Researcher: The target is alkylmercury lyase, with this sequence: MTSTHANHAVTELTRPGGPLDLGHDQARLVTRMLRLLAGEGQPVTHDHALDTITELGIDRARADALLDTWTERDDDGLIVGLGVTYNPTPHEMTIDGVRMWAWYAMDTLIFTHILDKPIAIASTTPGSGDVVTLHASPTGITHLQPVGAVATQRVPGSDQVDLSSTTAIWGTFCHHNLFFPNQAQAEQWAADRDDIAILSMPDAFTAARDMAAALLRYEPEGTR

The starting minibinder is: MSEQEERLREIAKKAKNFGSFIKVYRLLHVFVEEYKKENPDVSFKEIREIFDLFDRLMAEFLNR

Predicted complex (target, then binder):
């Protein structure tokens, strides 16, 4: 699948009412939690998260259930992550001098838009252990190393997975989003799969911007 | 491969929500690193086939 076809597919998936549209409450909860976790620089308590989310006007019982659905927890019940995590993953980010991680590689490109901050990224390729590094900001990417690095992006086909919920689609969609130091490694990854595209890093950034826009869709003007 | 698949499947069955299910993804990365160490000639296609297990486990989790 070509980079142009993949970008068009991401645009289609992220349209209002599309498969990646979380809807009013979930999208606002996810973006608020991303900002809370990244801003605190550490795990947060359930009560702190719940108080923060209910300020959005989301019913407290619903906010509690949504937090329970989405969040990664430690043994003490602290919220360690939602997209951004303080449990190490292959996808390291430095934001305002604080180290944190992303669940998925593509998340690192999405979060610069949600947080409105530059992010220094170090993403480790599965298997090889090669590290792709770059800086992302809302205006673009810089310092890509190696310069030929690419991203994989799954574009779900109708016969691949039952994508009956938006949460499922985000989870299923994102875990094949990986950075590779070169085209050849990404081509081996995508071998015999017509639902995995290889994107240049500029095109991956465009796809990430569309995904971020879908998450930000329900934000009041002036909160960006 | 069969033993690690069973371990991942057991962990997936115990997950109560998506946030706890994401642990499967992190363990998959650990498994891939261990598998590569034991099988240095493994291709990226074969590693991706290990990641495809995550797709199946996710689908099972979401359909419970």
């Amino acid at each position: 699948m070509t980079s142009t076809h993949a970008n068009h597919a991401v645009t289609e998936l992220t349209r209002p009412g599309g498969p990646l549209d979380l809807g009013h409450d979930q999208a606002r909860l996810v973006t608020r939690m991303l900002r809370l976790l990244a801003g605190e620089g550490q795990p947060v308590t359930h009560d702190h998260a719940l108080d923060t989310i209910t300020e959005l006007g989301i019913d407290r019982a619903r906010a509690d259930a949504l937090l329970d659905t989405w969040t990664e927890r430690d043994d003490d019940g602290l919220i360690v992550g939602l997209g951004v995590t303080y449990n190490p993953t292959p996808h390291e980010m430095t934001i305002d001098g604080v180290r944190m991680w992303a669940w998925y590689a593509m998340d690192t490109l999405i979060f610069t838009h949600i947080l409105d901050k530059p992010i220094a990224i170090a993403s480790t390729t599965p298997g090889s252990g090669d590290v792709v590094t770059l800086h992302a900001s809302p205006t673009g990417i810089t310092h890509l190393q190696p310069v030929g690095a690419v991203a994989t992006q799954r574009v779900p086909g109708s016969d691949q997975v039952d994508l009956s919920s938006t949460t499922a689609i985000w989870g299923t969609f994102c875990h094949h989003n990986l950075f590779f130091p070169n085209q050849a490694q990404a081509e081996q990854w995508a071998a015999d799969r017509d639902d995995i595209a290889i994107l240049s890093m500029p095109d991956a950034f465009t796809a990430a911007r569309d995904m971020a826009a879908a998450l930000l869709r329900y934000e009041p003007e002036g909160t960006r | 491969m069969s033993e690690q698949e069973e371990r991942l499947r057991e962990i997936a069955k115990k997950a109560k929500n998506f946030g706890s299910f994401i642990k499967v993804y992190r363990l998959l990365h650990v498994f891939v690193e261990e598998y590569k160490k034991e099988n240095p000639d493994v291709s990226f296609k074969e590693i991706r086939e290990i990641f495809d297990l995550f797709d199946r486990l996710m689908a099972e989790f979401l359909n419970r």

Modeller: All structures and outcomes here are computed, and none is measured in an experiment.

Researcher: What does p.Phe54Arg do in the binder's third helix?

Modeller: Predicted affinity rises, and this variant becomes the baseline. Phenylalanine rests against target His175. Arginine keeps that contact and adds hydrogen bonds to target Tyr104 and the Gly171 backbone. These may help, though they do not show that the position needs a polar side chain.

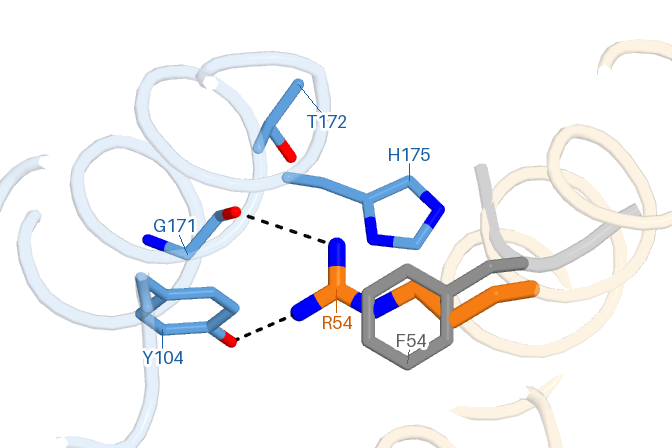
Binder p.Phe54Arg, with the old side chain gray, the new one orange, and target Tyr104, Gly171 and His175 blue. Here and below, any dashes link polar atoms that lie close in one sampled model; a bond that most other predictions lack is treated as absent in the text.

Researcher: What about p.Arg26His + p.Phe44Leu + p.Met58Phe, spanning the second and third helices?

Modeller: Predicted affinity rises again, so all three mutations are carried forward. His26 makes a hydrogen bond to target Glu72 where arginine makes a salt bridge. Leu44 gives up target Trp189 but reaches Gly127 and Ser128. Phe58 lies against target Ala168, Gly171 and Thr172, whereas methionine has no steady partner. Such small residues can leave room for a flat ring, but no single mutation can take the credit.

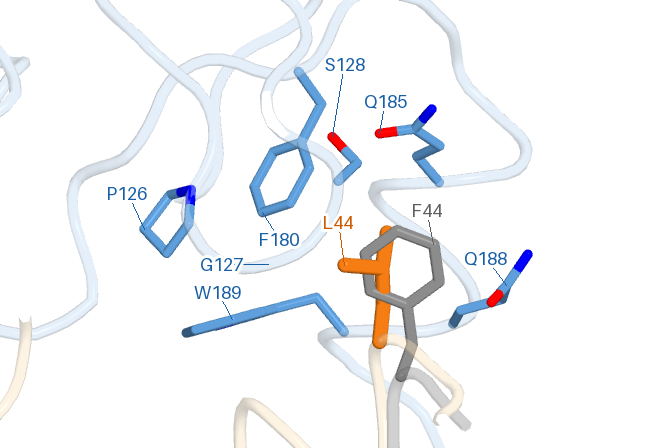
Binder p.Phe44Leu among target Gly127, Ser128, Phe180, Gln185, Gln188 and Trp189.

Researcher: And p.Arg48Glu, in the third helix?

Modeller: There is a large fall in predicted affinity. Arginine lies along target His176, Trp189 and Arg193 and hydrogen-bonds to the backbone of Trp189 and Ala191. Glutamate only grazes Trp189. It is shorter and cannot donate hydrogen bonds to backbone carbonyls, which probably explains the loss.

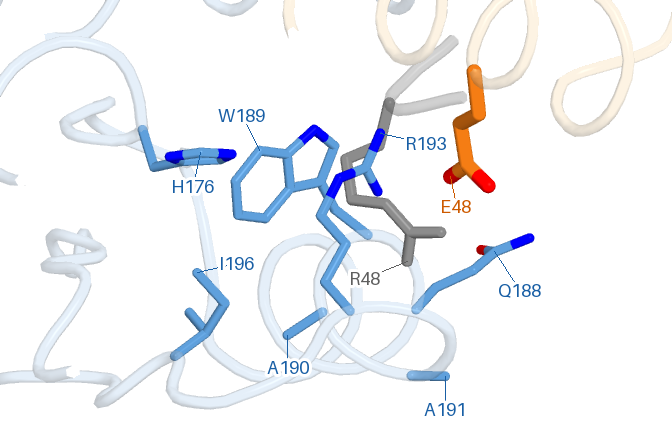
Binder p.Arg48Glu beside target His176, Trp189, Ala191 and Arg193.

Researcher: Back at position 54, how does p.Arg54Ile fare?

Modeller: Predicted affinity rises, and isoleucine joins the baseline. It keeps the contact with target His175 but drops arginine's bond to Gly171; the bond to Tyr104 is already absent by this stage. Nearby, binder Ile22 now meets target Tyr104, and binder Tyr25 bonds to the backbone of target His175. A compact hydrophobic side chain may let these neighbours settle better than arginine or phenylalanine does.

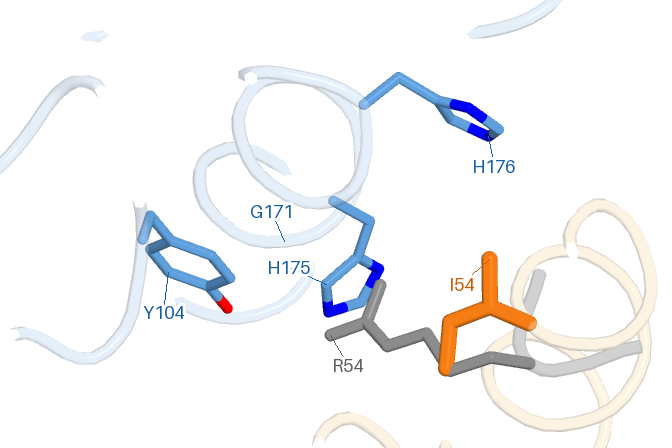
Binder p.Arg54Ile with target Tyr104, Gly171, His175 and His176.

Researcher: What happens with p.Leu28Ala + p.His29Phe + p.Ile54Phe?

Modeller: Predicted affinity falls, so the baseline stays. In the second helix, position 28 has no steady target contact either way, while Phe29 keeps target Pro90 and Pro126 and adds His91 and Leu178. Phe54 still meets target His175, but binder Phe51 loses target His176 and Leu178. The new rings may disturb neighbouring packing, though their effects are not separated.

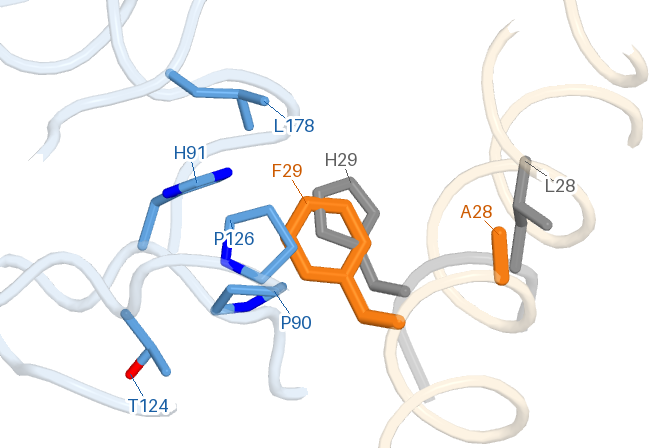
Binder p.Leu28Ala + p.His29Phe with target Pro90, His91, Pro126 and Leu178.

Researcher: And p.Lys23Asp, in the second helix?

Modeller: Predicted affinity falls sharply. Lysine hydrogen-bonds to the backbone of target Arg73. Aspartate loses that bond and puts a negative charge near target Glu72, so repulsion is a likely contributor.

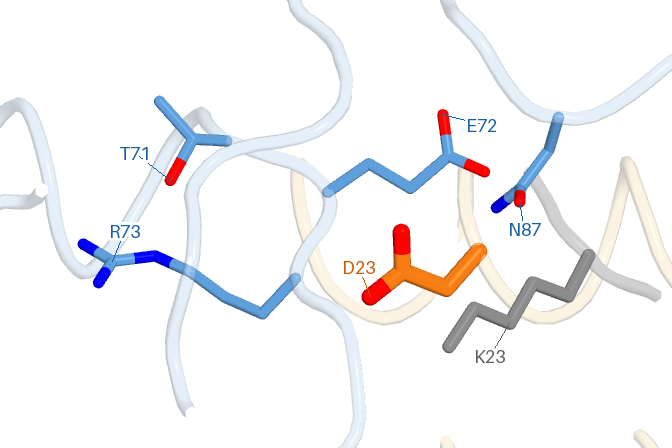
Binder p.Lys23Asp near target Thr71, Glu72, Arg73 and Asn87.

Researcher: How does the third helix take p.Ile47Val + p.Ile50Met + p.Ile54Phe?

Modeller: The fall in predicted affinity is large. Val47 retains target Trp189 and adds Pro126 and Gly127, position 50 remains without a steady partner, and Phe54 keeps target His175. Elsewhere, binder Tyr25 loses its packing against target His175, and binder Phe51 loses target His176. The cost may lie in these indirect shifts.

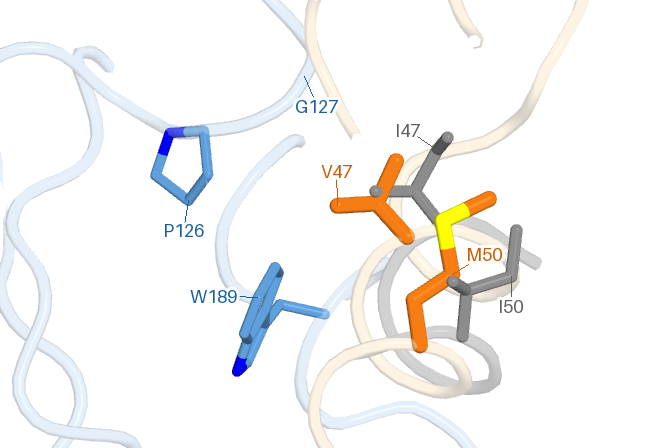
Binder p.Ile47Val + p.Ile50Met with target Pro126, Gly127 and Trp189.

Researcher: What does p.Ile47Val do alone?

Modeller: Predicted affinity falls steeply, and the binder cannot be placed reliably on the target. Isoleucine rests against target Trp189, and valine is one carbon smaller. That extra bulk may matter, but valine does reach Trp189 in the preceding variant, so a lost contact is not a sufficient explanation.

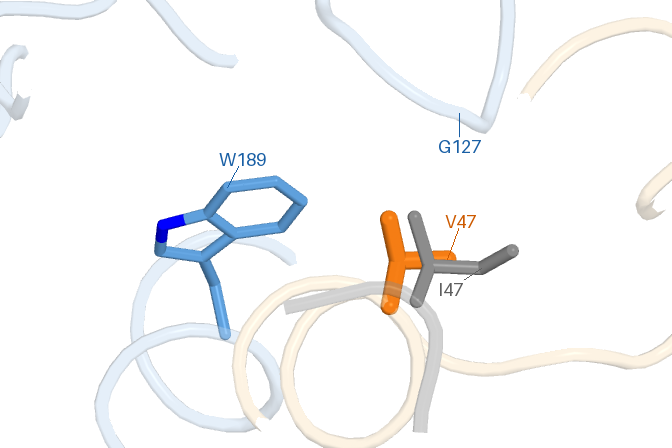
Binder p.Ile47Val laid onto the baseline pose, beside target Gly127 and Trp189.

Researcher: What about p.Tyr25Phe + p.His29Phe + p.Val32Ile, along the second helix?

Modeller: Together they bring a fall in predicted affinity. Phe25 still touches target Tyr104 and His175 but, lacking tyrosine's hydroxyl, makes no bond to the His175 backbone. Phe29 keeps target Pro90 and Pro126. Ile32 loses valine's contact with target Pro126 and only brushes Gly127. Any of these mutations could contribute.

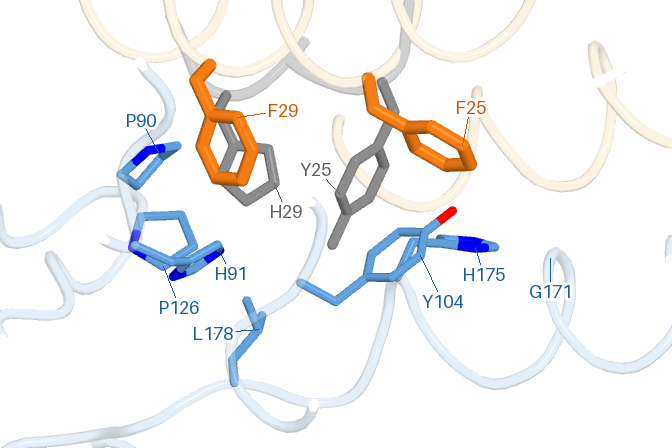
Binder p.Tyr25Phe + p.His29Phe with target Pro90, Tyr104, Pro126 and His175.

Researcher: Further along that helix, what is the effect of p.Lys36Leu?

Modeller: Predicted affinity falls a long way. Lysine lies against Gly127 in a target loop, while the leucine variant yields no dependable bound structure. A flexible side chain with a polar tip may suit that exposed backbone better than a branched hydrocarbon.

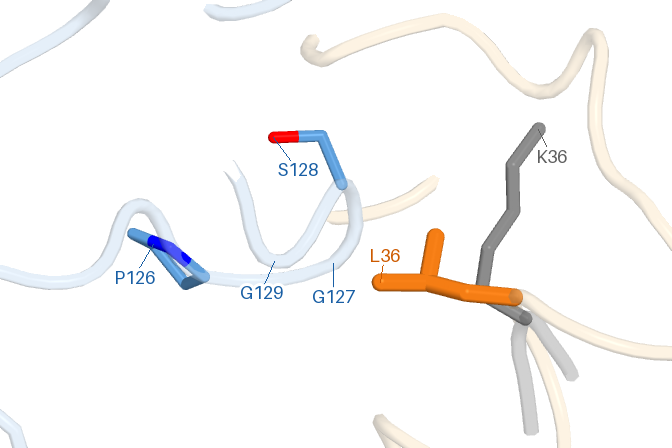
Binder p.Lys36Leu overlaid on the baseline pose, near target Pro126, Gly127 and Ser128.

Researcher: And p.Tyr25His + p.Lys36His + p.Leu62Val?

Modeller: This variant shows a large fall in predicted affinity. His25 stays against target Tyr104 and His175 but loses the backbone bond. His36 keeps target Gly127 and gains a hydrogen bond to it. In the third helix, the shorter Val62 retains target Ala168 but not Asp162. Binder Ile47 also parts from target Trp189, and the cause cannot be assigned to one mutation.

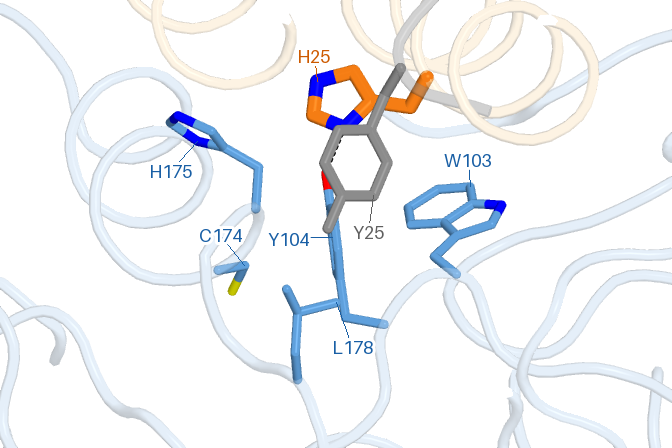
Binder p.Tyr25His beside target Trp103, Tyr104 and His175.

Researcher: How does p.Tyr25Glu compare with the baseline?

Modeller: Predicted affinity falls. Glutamate touches and hydrogen-bonds to target Tyr104 and His175, but tyrosine's bond to the His175 backbone is gone. Binder Ile22 also loses target Tyr104. The new polar contacts apparently do not replace a ring that holds a hydrogen-bond donor at its tip.

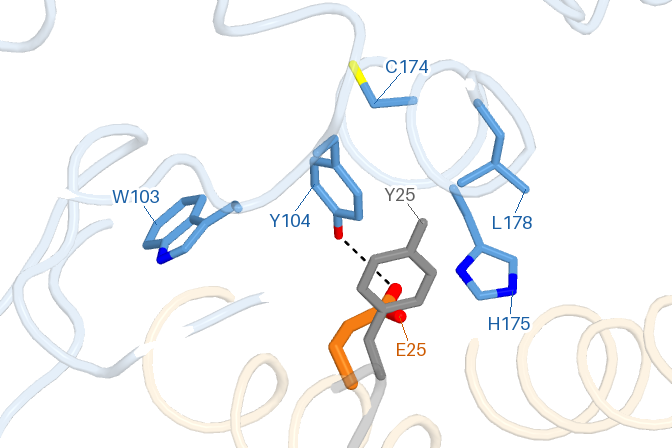
Binder p.Tyr25Glu beside target Trp103, Tyr104 and His175.

Researcher: What comes of p.His26Glu + p.Asp52Asn + p.Phe58Arg?

Modeller: Predicted affinity falls heavily, and no trustworthy complex emerges. In the baseline, binder His26 meets target Thr89 and Trp103, binder Asp52 forms a salt bridge with target Arg193, and binder Phe58 covers target Ala168, Gly171 and His175. Each mutation alters charge at an interface position, but without new contacts to inspect, their shares remain unknown.

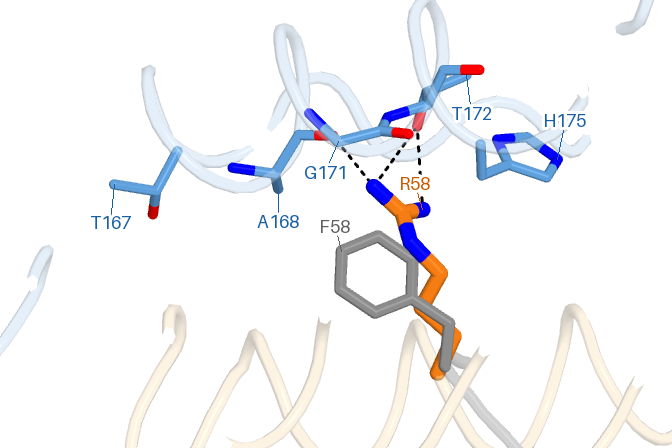
Binder p.Phe58Arg with target Ala168, Gly171, Thr172 and His175.

Researcher: Returning to position 48, what does p.Arg48Gln do?

Modeller: It causes a steep fall in predicted affinity. Glutamine keeps the packing and backbone bond with target Trp189, and even hydrogen-bonds to Arg193. However, the salt bridge that arginine makes with target Asp192 in this baseline disappears, as does the one from binder Lys45. Taken with the glutamate variant, this suggests that a long, positive side chain suits the site despite the nearby target Arg193.

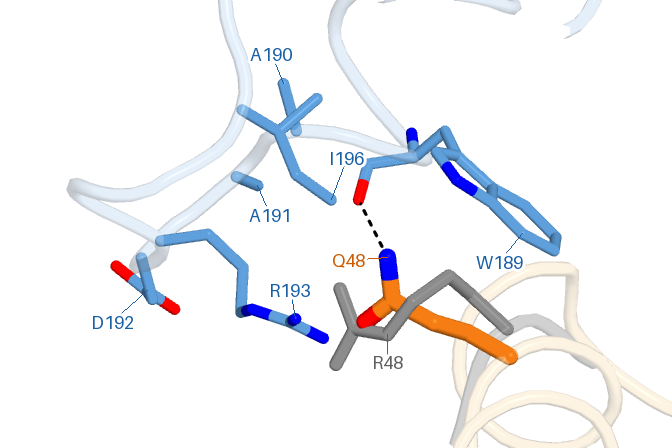
Binder p.Arg48Gln near target Trp189, Asp192 and Arg193.

Researcher: What about p.Gly19Ala + p.Phe21Leu + p.Phe58Leu?

Modeller: Predicted affinity falls far below the baseline. Early in the second helix, Ala19 touches target Thr71, Glu72 and Trp103 but loses glycine's backbone bond to Trp70. Leu21 loses the ring's contact with target His175. Leu58 meets target Thr172 and His175 but leaves Ala168 and Gly171. Crowding at position 19 and lost aromatic surface are both plausible causes.

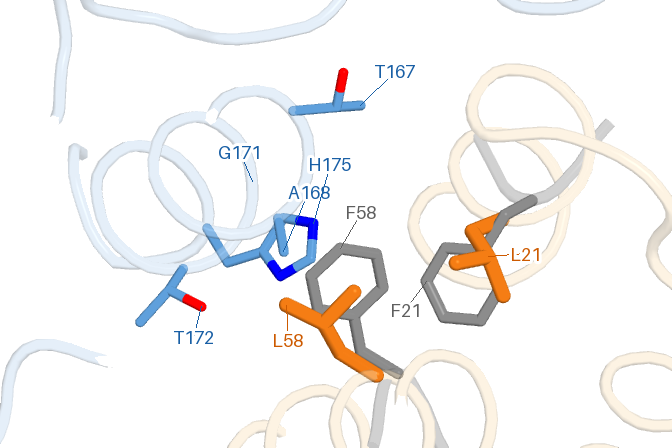
Binder p.Phe21Leu + p.Phe58Leu with target Ala168, Gly171, Thr172 and His175.

Researcher: And p.His29Phe by itself?

Modeller: Predicted affinity falls sharply, with no reliable placement of the binder. Histidine sits against target Pro90 and Pro126, where its smaller, polar ring may fit better. Both combinations containing Phe29 also fall, though less, and the contacts do not explain that difference.

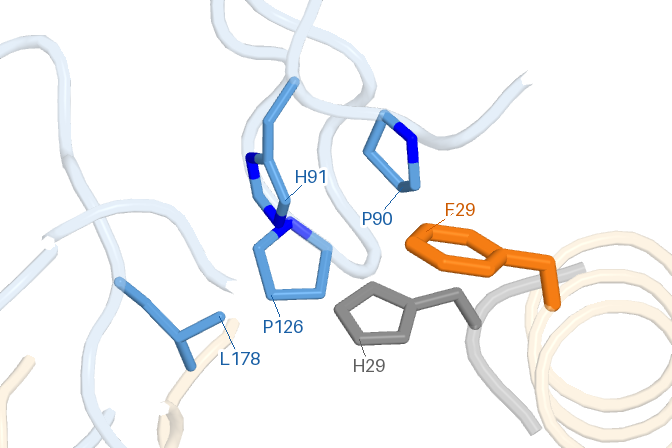
Binder p.His29Phe laid onto the baseline pose, with target Pro90, His91, Pro126 and Leu178.

Researcher: In the loop before the second helix, how does p.Asn17Tyr fare?

Modeller: The result is a large fall in predicted affinity. Asparagine nestles against target Asp68 and Thr69 and hydrogen-bonds to the backbone of Asp68 and Thr71. Tyrosine may be too bulky to reproduce this arrangement, though the variant's bound structure is too uncertain to tell.

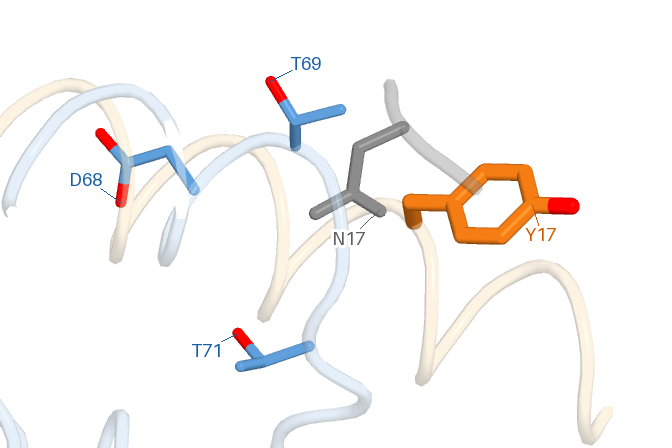
Binder p.Asn17Tyr overlaid on the baseline pose, beside target Asp68, Thr69 and Thr71.

Researcher: And p.Asn17Lys?

Modeller: Predicted affinity falls steeply here too. Lysine gains a salt bridge with target Asp68 but loses asparagine's bonds to the target backbone, and binder Tyr25 and His26 lose theirs as well. Both variants suggest that a short amide positions this loop in a way that bulk or charge cannot.

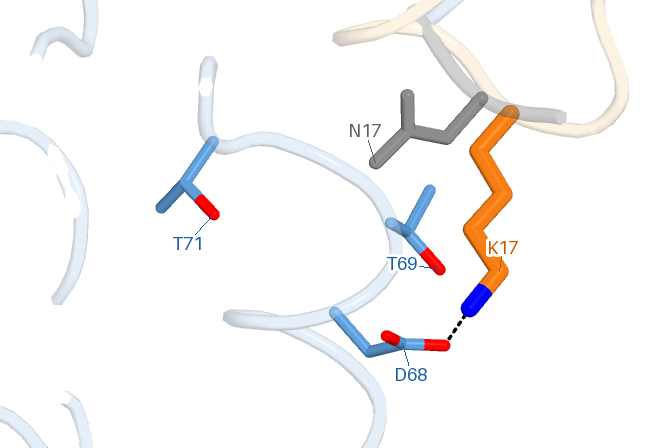
Binder p.Asn17Lys beside target Asp68, Thr69 and Thr71.

Researcher: Which design is best overall?

Modeller: Relative to the start, it carries p.Arg26His + p.Phe44Leu + p.Phe54Ile + p.Met58Phe. Its predicted affinity is far higher, and its interface is modelled with confidence. Its sequence is: MSEQEERLREIAKKAKNFGSFIKVYHLLHVFVEEYKKENPDVSLKEIREIFDLIDRLFAEFLNR

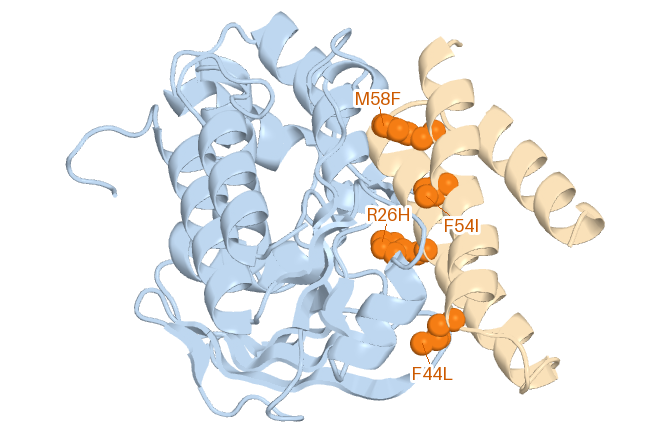
The whole final complex, with the target pale blue, the binder pale orange, and side chains that differ from the start as orange spheres.

Researcher: What does this target want from a binder?

Modeller: In the binder's loop and second helix, the predictions favor side chains that hydrogen-bond to the target backbone: Asn17, Lys23 and Tyr25. They also favor keeping binder His29 against target Pro90 and Pro126, and binder Lys36 beside target Gly127.

In the third helix, they favor isoleucine at 47 against target Trp189, arginine at 48 reaching target Trp189 and Asp192, and a compact isoleucine at 54 against target His175. Binder His26, Leu44 and Phe58 are supported only as a group. Binder Asp52 and Asp55 pair with target arginines, although neither is varied alone.

The predictions argue against acidic residues at binder positions 23, 25 and 48, a neutral amide at 48, tyrosine or lysine at 17, phenylalanine at 29 or 54, leucine at 36, and even the small step to valine at 47.